# Nanobody variants against a Cupriavidus EscE/YscE/SsaE co-chaperone

The target is an EscE/YscE/SsaE family type III secretion system needle protein co-chaperone from Cupriavidus.

Target sequence: MEPTSSNTPPPALYGTEIECRLAEDSDGALRKQLRAELARARRSIDAQLRAPQTPEAFVRLTAMRELCLAGTRTVDKVWRRLAAQRA

Starting nanobody sequence: EVQLVESGGGVVQPGGSLRLSCAASGFAFRFAAMYWYRQAAGIERELIASITFRGTILYVDSVKGRFTISRDNSENTMYLQMNSLRAEDTGLYYCTAVRLILPRGRFGFGEYWGQGTLVTVSS

The predicted pose of the binder on its target:
Amino acid sequence: MEPTSSNTPPPALYGTEIECRLAEDSDGALRKQLRAELARARRSIDAQLRAPQTPEAFVRLTAMRELCLAGTRTVDKVWRRLAAQRA
Amino acid sequence: EVQLVESGGGVVQPGGSLRLSCAASGFAFRFAAMYWYRQAAGIERELIASITFRGTILYVDSVKGRFTISRDNSENTMYLQMNSLRAEDTGLYYCTAVRLILPRGRFGFGEYWGQGTLVTVSS
């Protein structure tokens, strides 16, 4: 009889804690909350970008803005994948 | 937890090449923006190259055409191919990552730094 492999936690988007919470989010309330927070962060970054920035700050703020936009899509994708795996 | 480990530094003559690696663990690498910085002795560190989540690449003018940044999401690794090295490229090279974090249910940005790998360009 071969030994059973240990359970390996799935790769985390934001960490194991958030993926566990998204898997338990049957009504999508957490998903909606996270999307709203990402949108607020993006708007804050946009406000900062309207002021003059050093070249380094501009590159970093622009990258953080992209993370917020991608994060919204990824939260939806991860939520749907985890919910389907439990079904 | 989060670790960034640079490697590939060394001593090389002007005109030579080196390939740096940044191995990442403890976070979802494919969803992070990644950067290379360098710091010569007694000087502020400077951003030299970046690659975003979607693969958008930016270089500072002093390395354009000589350096190539890339990432391999299946290996959780970022690379910097450095060609046509000059004495002015001497310094400690750091990789950094910026990602979304959710400490206690609130969004923030995590910024992580490796310990650096030394590149020395001398004859």
């Amino acid at each position: 009889m071969e030994p059973t492999s240990s359970n390996t936690p799935p790769p985390a988007l934001y960490g194991t804690e958030i993926e566990c919470r998204l898997a338990e989010d049957s009504d999508g309330a957490l998903r909606k909350q996270l999307r709203a927070e990402l949108a607020r962060a993006r708007r804050s970054i946009d406000a900062q970008l309207r002021a003059p920035q050093t070249p380094e700050a501009f590159v970093r703020l622009t990258a953080m803005r992209e993370l917020c936009l991608a994060g919204t899509r990824t939260v939806d994708k991860v939520w749907r994948r985890l919910a389907a795996q439990r079904a | 937890e989060v670790q960034l480990v640079e490697s590939g530094g060394g001593v090389v003559q002007p005109g030579g090449s080196l390939r740096l690696s940044c191995a990442a663990s403890g976070f979802a690498f494919r969803f992070a923006a990644m950067y290379w910085y360098r710091q010569a002795a007694g000087i502020e560190r400077e951003l030299i190259a970046s690659i975003t989540f979607r693969g958008t690449i930016l270089y500072v003018d002093s390395v354009k055409g000589r350096f190539t940044i890339s990432r391999d999401n299946s290996e959780n690794t970022m690379y910097l191919q450095m060609n046509s090295l000059r004495a002015e490229d001497t310094g400690l090279y750091y990789c950094t990552a910026v990602r979304l974090i959710l400490p206690r249910g609130r969004f923030g940005f995590g910024e992580y730094w490796g310990q650096g790998t030394l590149v020395t360009v001398s004859s």

All structures and effects on binding described here are computer predictions, not measurements.

## CDR1 and CDR3 against the target's helices

The first step changes nanobody Ala33 to Arg (each chain is numbered sequentially). This CDR1 alanine only grazes target Ala63 and Leu67. The replacement is expected to hurt, and the starting design remains the current lead. The variant cannot be placed reliably on the target, possibly because a long, charged side chain has too little room here.

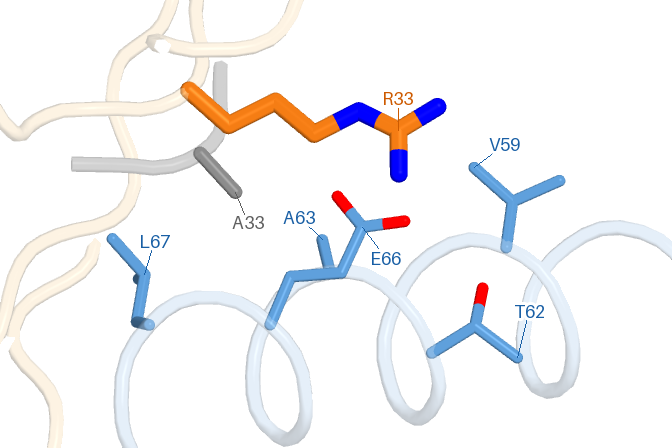
Ala33 to Arg, with the old side chain in gray, the new one in orange and target residues, including Ala63, Glu66 and Leu67, in blue. Throughout, dashed lines are the polar contacts of just the one model drawn; some don't hold up in repeat predictions, and the text doesn't count them.

In CDR3, Leu102 to Asn replaces a side chain that rests on target Ile18 and Leu34. Little change in binding is expected, so the leucine stays. Asparagine makes only faint contact with target Ala12 and Leu34, which suggests that the leucine's hydrophobic packing is not essential.

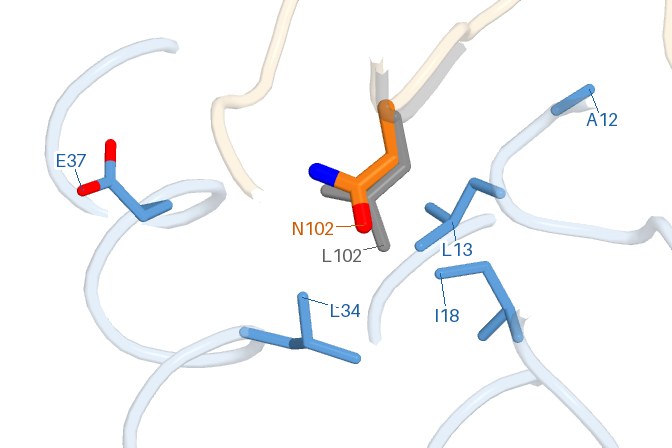
Leu102 to Asn, near target Ala12, Ile18 and Leu34.

The next step pairs Phe107 to Ser with Glu111 to Leu. Phe107 lies against target Glu37 and Leu38, while Glu111 forms a salt bridge with target Arg60. Together they are expected to hurt, and neither is kept. No dependable model of the complex emerges. Removing the charge partner of Arg60 is a plausible cause, but the two effects cannot be separated.

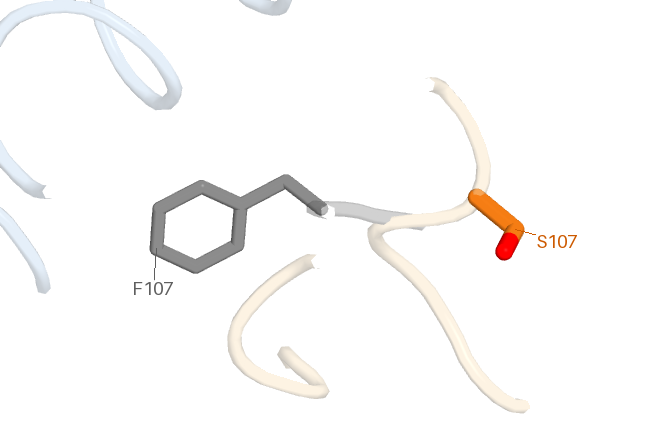
Phe107 to Ser, with the old binder laid onto the new pose and no target residue close enough to draw.

Back in CDR1, Phe31 to Arg alters a residue that lightly brushes target Leu67 and Thr74. The expected effect is neutral, and the current lead stands. Arginine brushes the same pair, so this position probably contributes little in this pose.

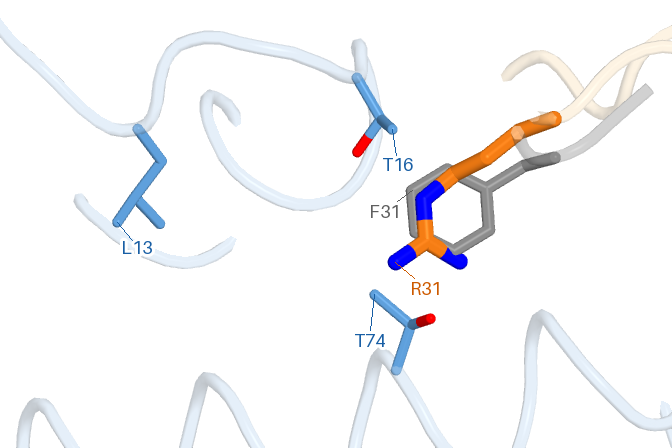
Phe31 to Arg, with target Leu13, Thr16 and Thr74.

Phe107 to Val, made alone, changes the CDR3 side chain that meets target Glu37 and Leu38. It is expected to help greatly, and the variant becomes the current lead. Valine holds both contacts and adds target Ala41. The nanobody shifts, bringing its Leu102 onto target Tyr14 and taking its Leu100 off target Leu67. A compact side chain likely lets the loop settle against this helix more easily than a bulky ring does.

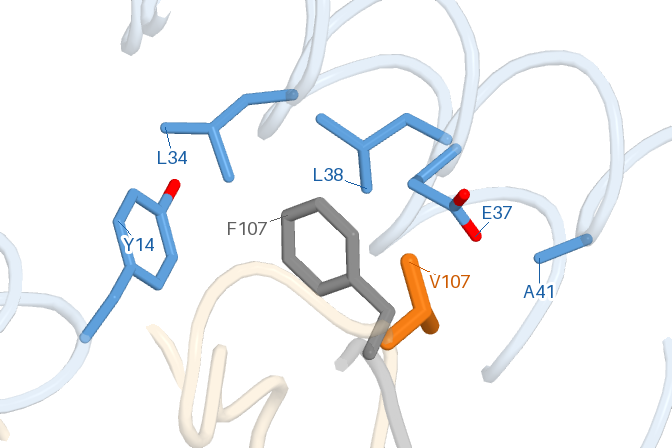
Phe107 to Val, beside target Glu37, Leu38 and Ala41.

## CDR2 and neighboring loops around target Glu66 and Leu67

Two CDR2 replacements come together, Arg54 to Tyr and Leu58 to Ile. Arg54 leans on target Glu66, close to the like charge of target Arg73, and Leu58 covers target Val59. The pair is expected to make little difference and is not carried forward. Tyr54 stays against Glu66, with a backbone hydrogen bond to it, and also hydrogen-bonds to Arg73, while Ile58 still covers Val59. The pose moves and trades contacts around target Pro9, Leu13 and Tyr14, so gains and losses may cancel.

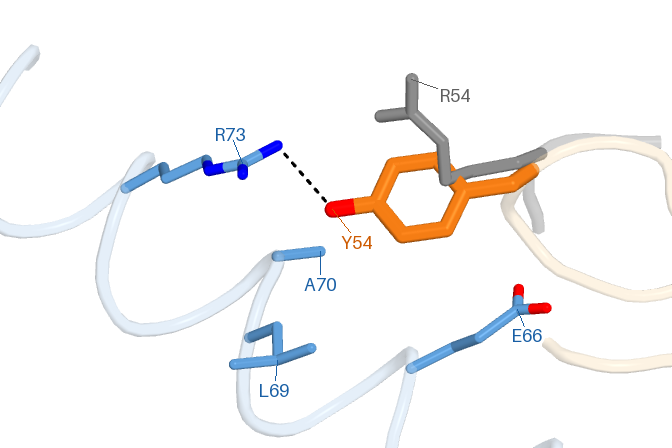
Arg54 to Tyr near target Glu66 and Arg73, with the old binder laid onto the new pose.

The following step combines Phe31 to Leu with Phe53 to Val. In the current lead, Phe31 sits on target Leu13 and Phe53 on target Ala70. This combination is expected to help, and both replacements join the current lead. Val53 now nestles against target Glu66 and Leu67, while Leu31 only skims target Leu67 and Thr74.

As the pose adjusts, nanobody Thr56 gains a hydrogen bond to Glu66 and nanobody Leu100 returns to Leu67, although packing on target Leu13 and Tyr14 is lost. Smaller side chains may seat the loops better on the helix, but neither replacement can be credited alone.

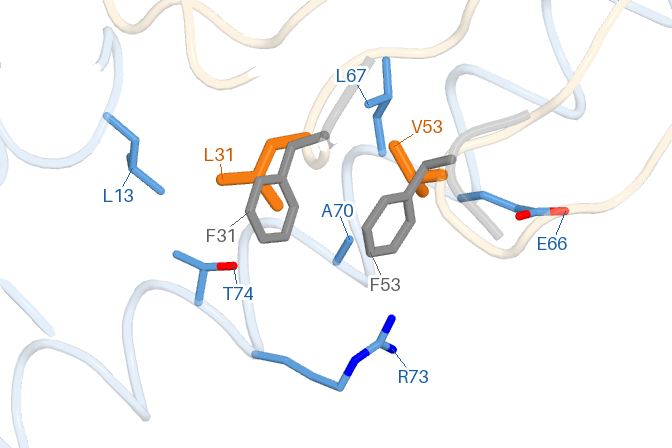
Phe53 to Val and Phe31 to Leu, with target Leu13, Glu66, Leu67, Ala70 and Thr74.

Leu100 to Gly removes a CDR3 side chain that contacts target Leu38, Leu67 and Cys68. The change is expected to hurt, so leucine is retained. Glycine forms a backbone-to-backbone hydrogen bond with target Leu13, which apparently cannot make up for leaving the hydrophobic patch unfilled.

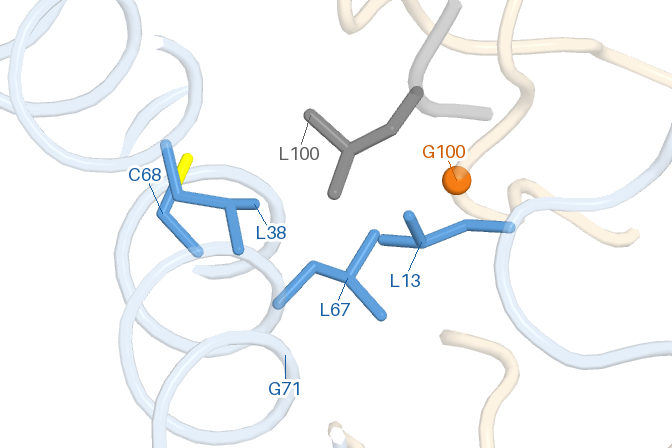
Leu100 to Gly, among target Leu13, Leu38, Leu67 and Cys68.

Thr52 to Tyr is tried alongside Val107 to Phe. Thr52 touches target Ala63 and hydrogen-bonds to target Glu66, and Val107 rests on target Glu37 and Leu38. The step is expected to hurt and is set aside. Tyr52 spreads over target Val59, Thr62, Ala63 and Glu66, exchanging the Glu66 hydrogen bond for bonds to Thr62 and the Val59 backbone. Phe107 adds target Ala41 and a backbone hydrogen bond to Glu37, while nanobody Phe109 leaves target Ile45. The added contacts do not explain the result. The earlier comparison at position 107 makes phenylalanine a suspect, leaving the effect of Tyr52 uncertain.

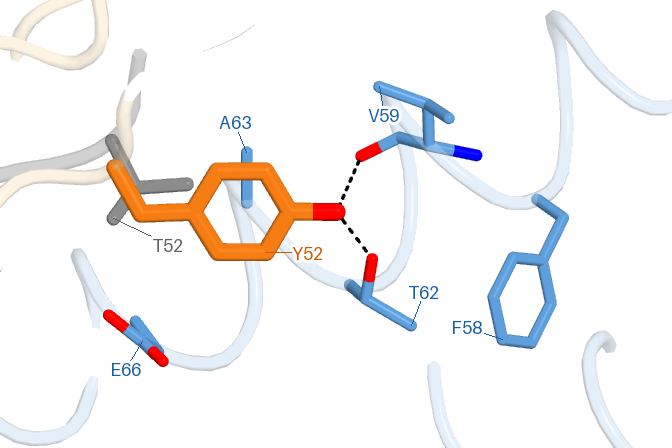
Thr52 to Tyr, against target Val59, Thr62, Ala63 and Glu66.

Ala33 to Met revisits the CDR1 residue just within reach of target Ala63 and Leu67. Methionine is expected to hurt, and alanine stays. The new side chain presses on target Ala63, Glu66 and Leu67, but nanobody Val53 loses Leu67 and nanobody Thr56 loses its bond to Glu66. Taken with the arginine result, this suggests that long side chains here crowd their neighbors.

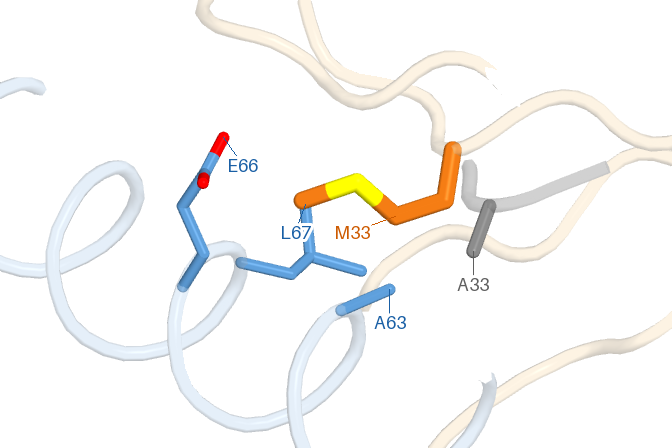
Ala33 to Met, facing target Ala63, Glu66 and Leu67.

## Positions across the three loops

Thr56 to Ile and Val107 to Ser make up the next step. Thr56 hydrogen-bonds to target Glu66, and Val107 contacts target Glu37 and Leu38. Predicted binding is about the same, and neither is adopted. In a shifted pose, Ile56 scarcely reaches Glu66 and Ser107 hydrogen-bonds to Glu37. Nanobody Leu102 gains target Tyr14, while nanobody Val53 loses target Leu67. Small size may therefore matter more than hydrophobicity at position 107, which would point to Glu111 to Leu as the problem in the earlier serine variant.

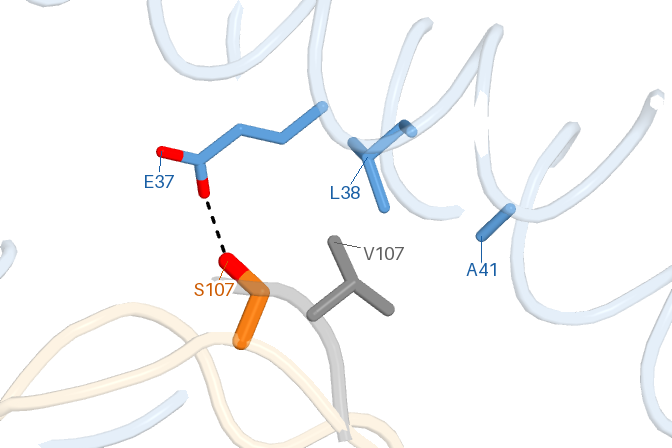
Val107 to Ser, beside target Glu37, Leu38 and Ala41.

Arg54 to His changes the CDR2 residue lying on target Glu66 near target Arg73. It is expected neither to help nor to hurt, so arginine remains. Histidine hydrogen-bonds to both target residues and removes the pairing of like charges. As with tyrosine, the new bonds bring no clear gain, perhaps because they merely replace bonds to water.

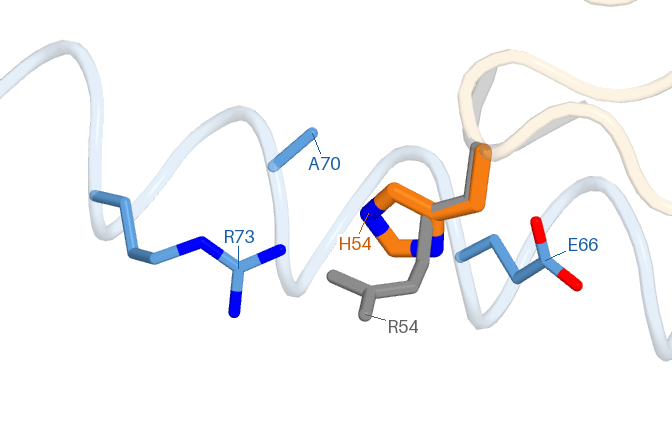
Arg54 to His, with target Glu66, Ala70 and Arg73.

Phe27 to Gly affects a CDR1 residue with no consistent target contact. No real change is expected, and the current lead is kept. Glycine does not engage the target either, which likely explains the tolerance.

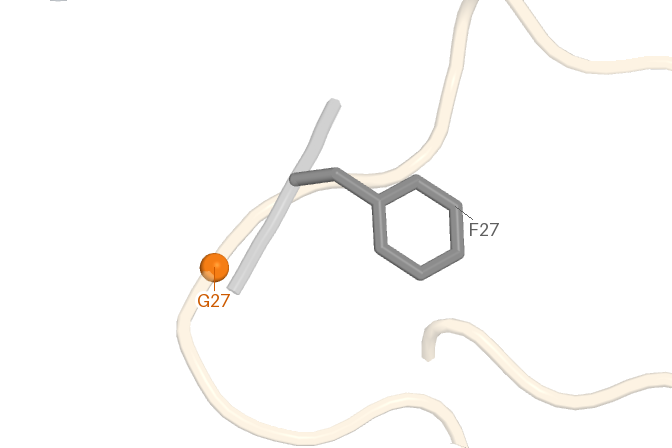
Phe27 to Gly, with the old binder laid onto the new pose and no target residue near enough to show.

With Leu100 to Trp, a larger side chain replaces the one on target Leu38, Leu67 and Cys68. This is expected to hurt and is not kept. Tryptophan holds Leu38 but otherwise reaches target Ile18, Gly71 and Val75. Nanobody Val53 and Phe109 also lose target Leu67 and Ile45, respectively. Since glycine fares poorly too, the site seems to suit a medium-sized hydrophobic residue.

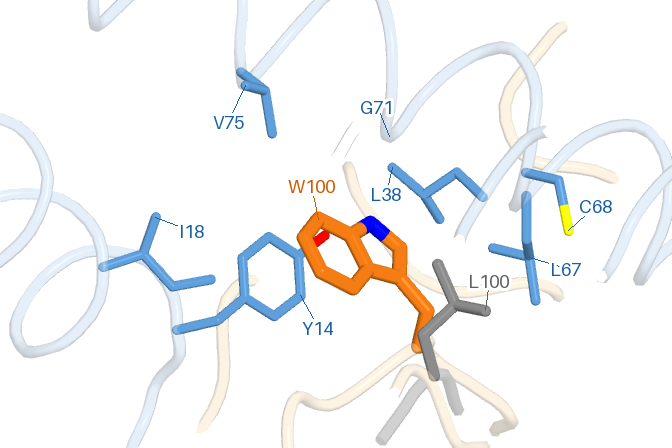
Leu100 to Trp, among target Ile18, Leu38, Leu67, Gly71 and Val75.

Val53 to Glu puts a charge where valine meets target Glu66 and Leu67. The replacement is expected to hurt, so valine stays. Glu53 touches target Ala70 and forms a salt bridge with target Arg73, and nanobody Arg54 gains one with Glu66. However, the new carboxylate also lies near that of Glu66. Repulsion and the lost Leu67 packing probably outweigh the salt bridges.

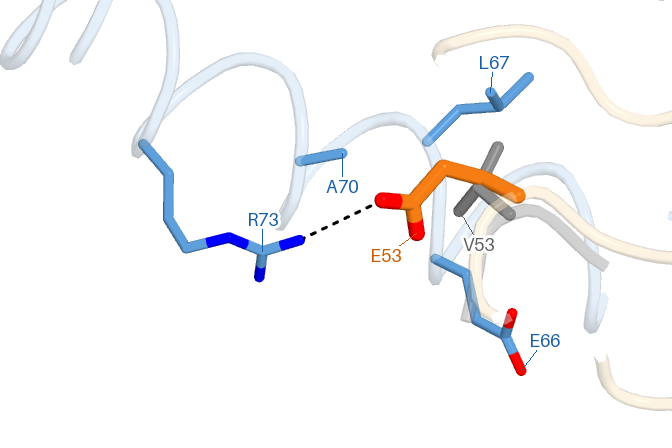
Val53 to Glu, near target Glu66, Leu67, Ala70 and Arg73.

Pro103 to Gly changes a CDR3 residue that has no lasting contact with the target. It is expected to help and enters the current lead. Glycine itself only grazes target Ile18, but the pose shifts. Nanobody Arg104 forms a salt bridge with target Glu17, and nanobody Ala28 and Leu102 settle on target Leu13 and Tyr14, respectively. In exchange, Leu102 gives up Ile18, and nanobody Phe109 gives up target Ile45. Releasing proline's backbone constraint may let the loop position its other residues better.

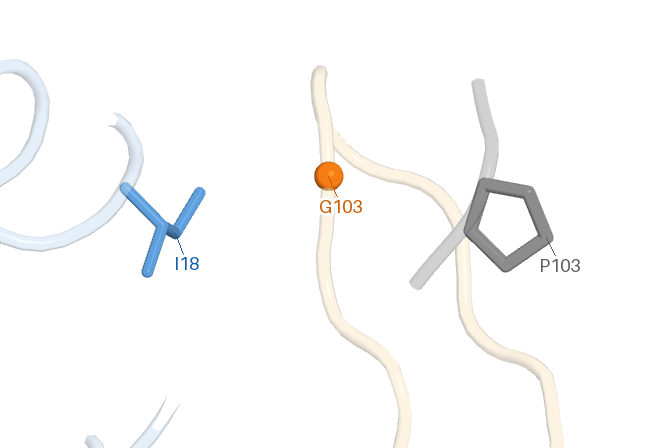
Pro103 to Gly near target Ile18, with the old binder laid onto the new pose.

## The interface as a whole

The best design of the series carries Phe31 to Leu, Phe53 to Val, Pro103 to Gly and Phe107 to Val. Relative to the start, these replacements together are expected to help greatly, and the interface is modelled with confidence.

Final nanobody sequence: EVQLVESGGGVVQPGGSLRLSCAASGFAFRLAAMYWYRQAAGIERELIASITVRGTILYVDSVKGRFTISRDNSENTMYLQMNSLRAEDTGLYYCTAVRLILGRGRVGFGEYWGQGTLVTVSS

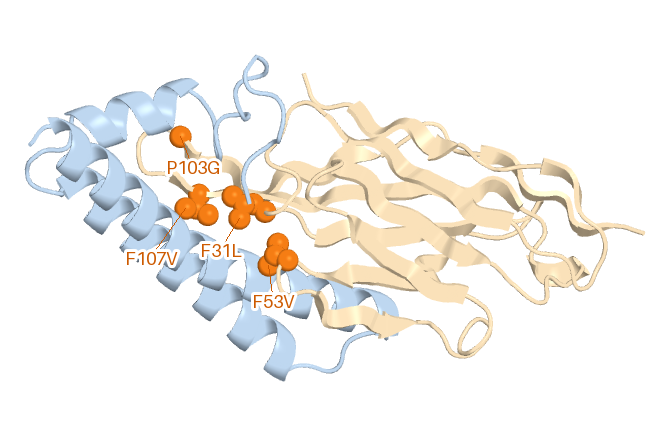
The whole final complex, with the target in pale blue, the binder in pale orange and the side chains that differ from the start as orange spheres.

The predictions favor a hydrophobic center on target Leu67, surrounded by nanobody Val53, Val98, Leu100 and Phe109. Polar contacts flank it: nanobody Tyr37 hydrogen-bonds to target Glu56 and Arg60, nanobody Thr52 to target Glu66, and nanobody Glu111 and Arg104 pair with target Arg60 and Glu17. Nanobody Leu47 and Leu58 cover target Val59, while nanobody Ala28, Leu31 and Leu102 meet the target loop at Leu13 and Tyr14. Several of these positions are never varied alone, so their importance is inferred from the model.

On the nanobody, the favored side chains are a small one at 33, a mid-sized hydrophobic one at 100, a compact one at 107 and flexible glycine at 103, along with valine at 53 paired with leucine at 31. Positions 27, 54 and 102 tolerate the replacements tried without a clear gain. The predictions argue against long side chains at 33, glycine or tryptophan at 100, phenylalanine at 107, a negative charge at 53 and, less certainly, the loss of Glu111. On this target they tend to favor side chains that fit the available space over those that simply add hydrogen bonds or salt bridges.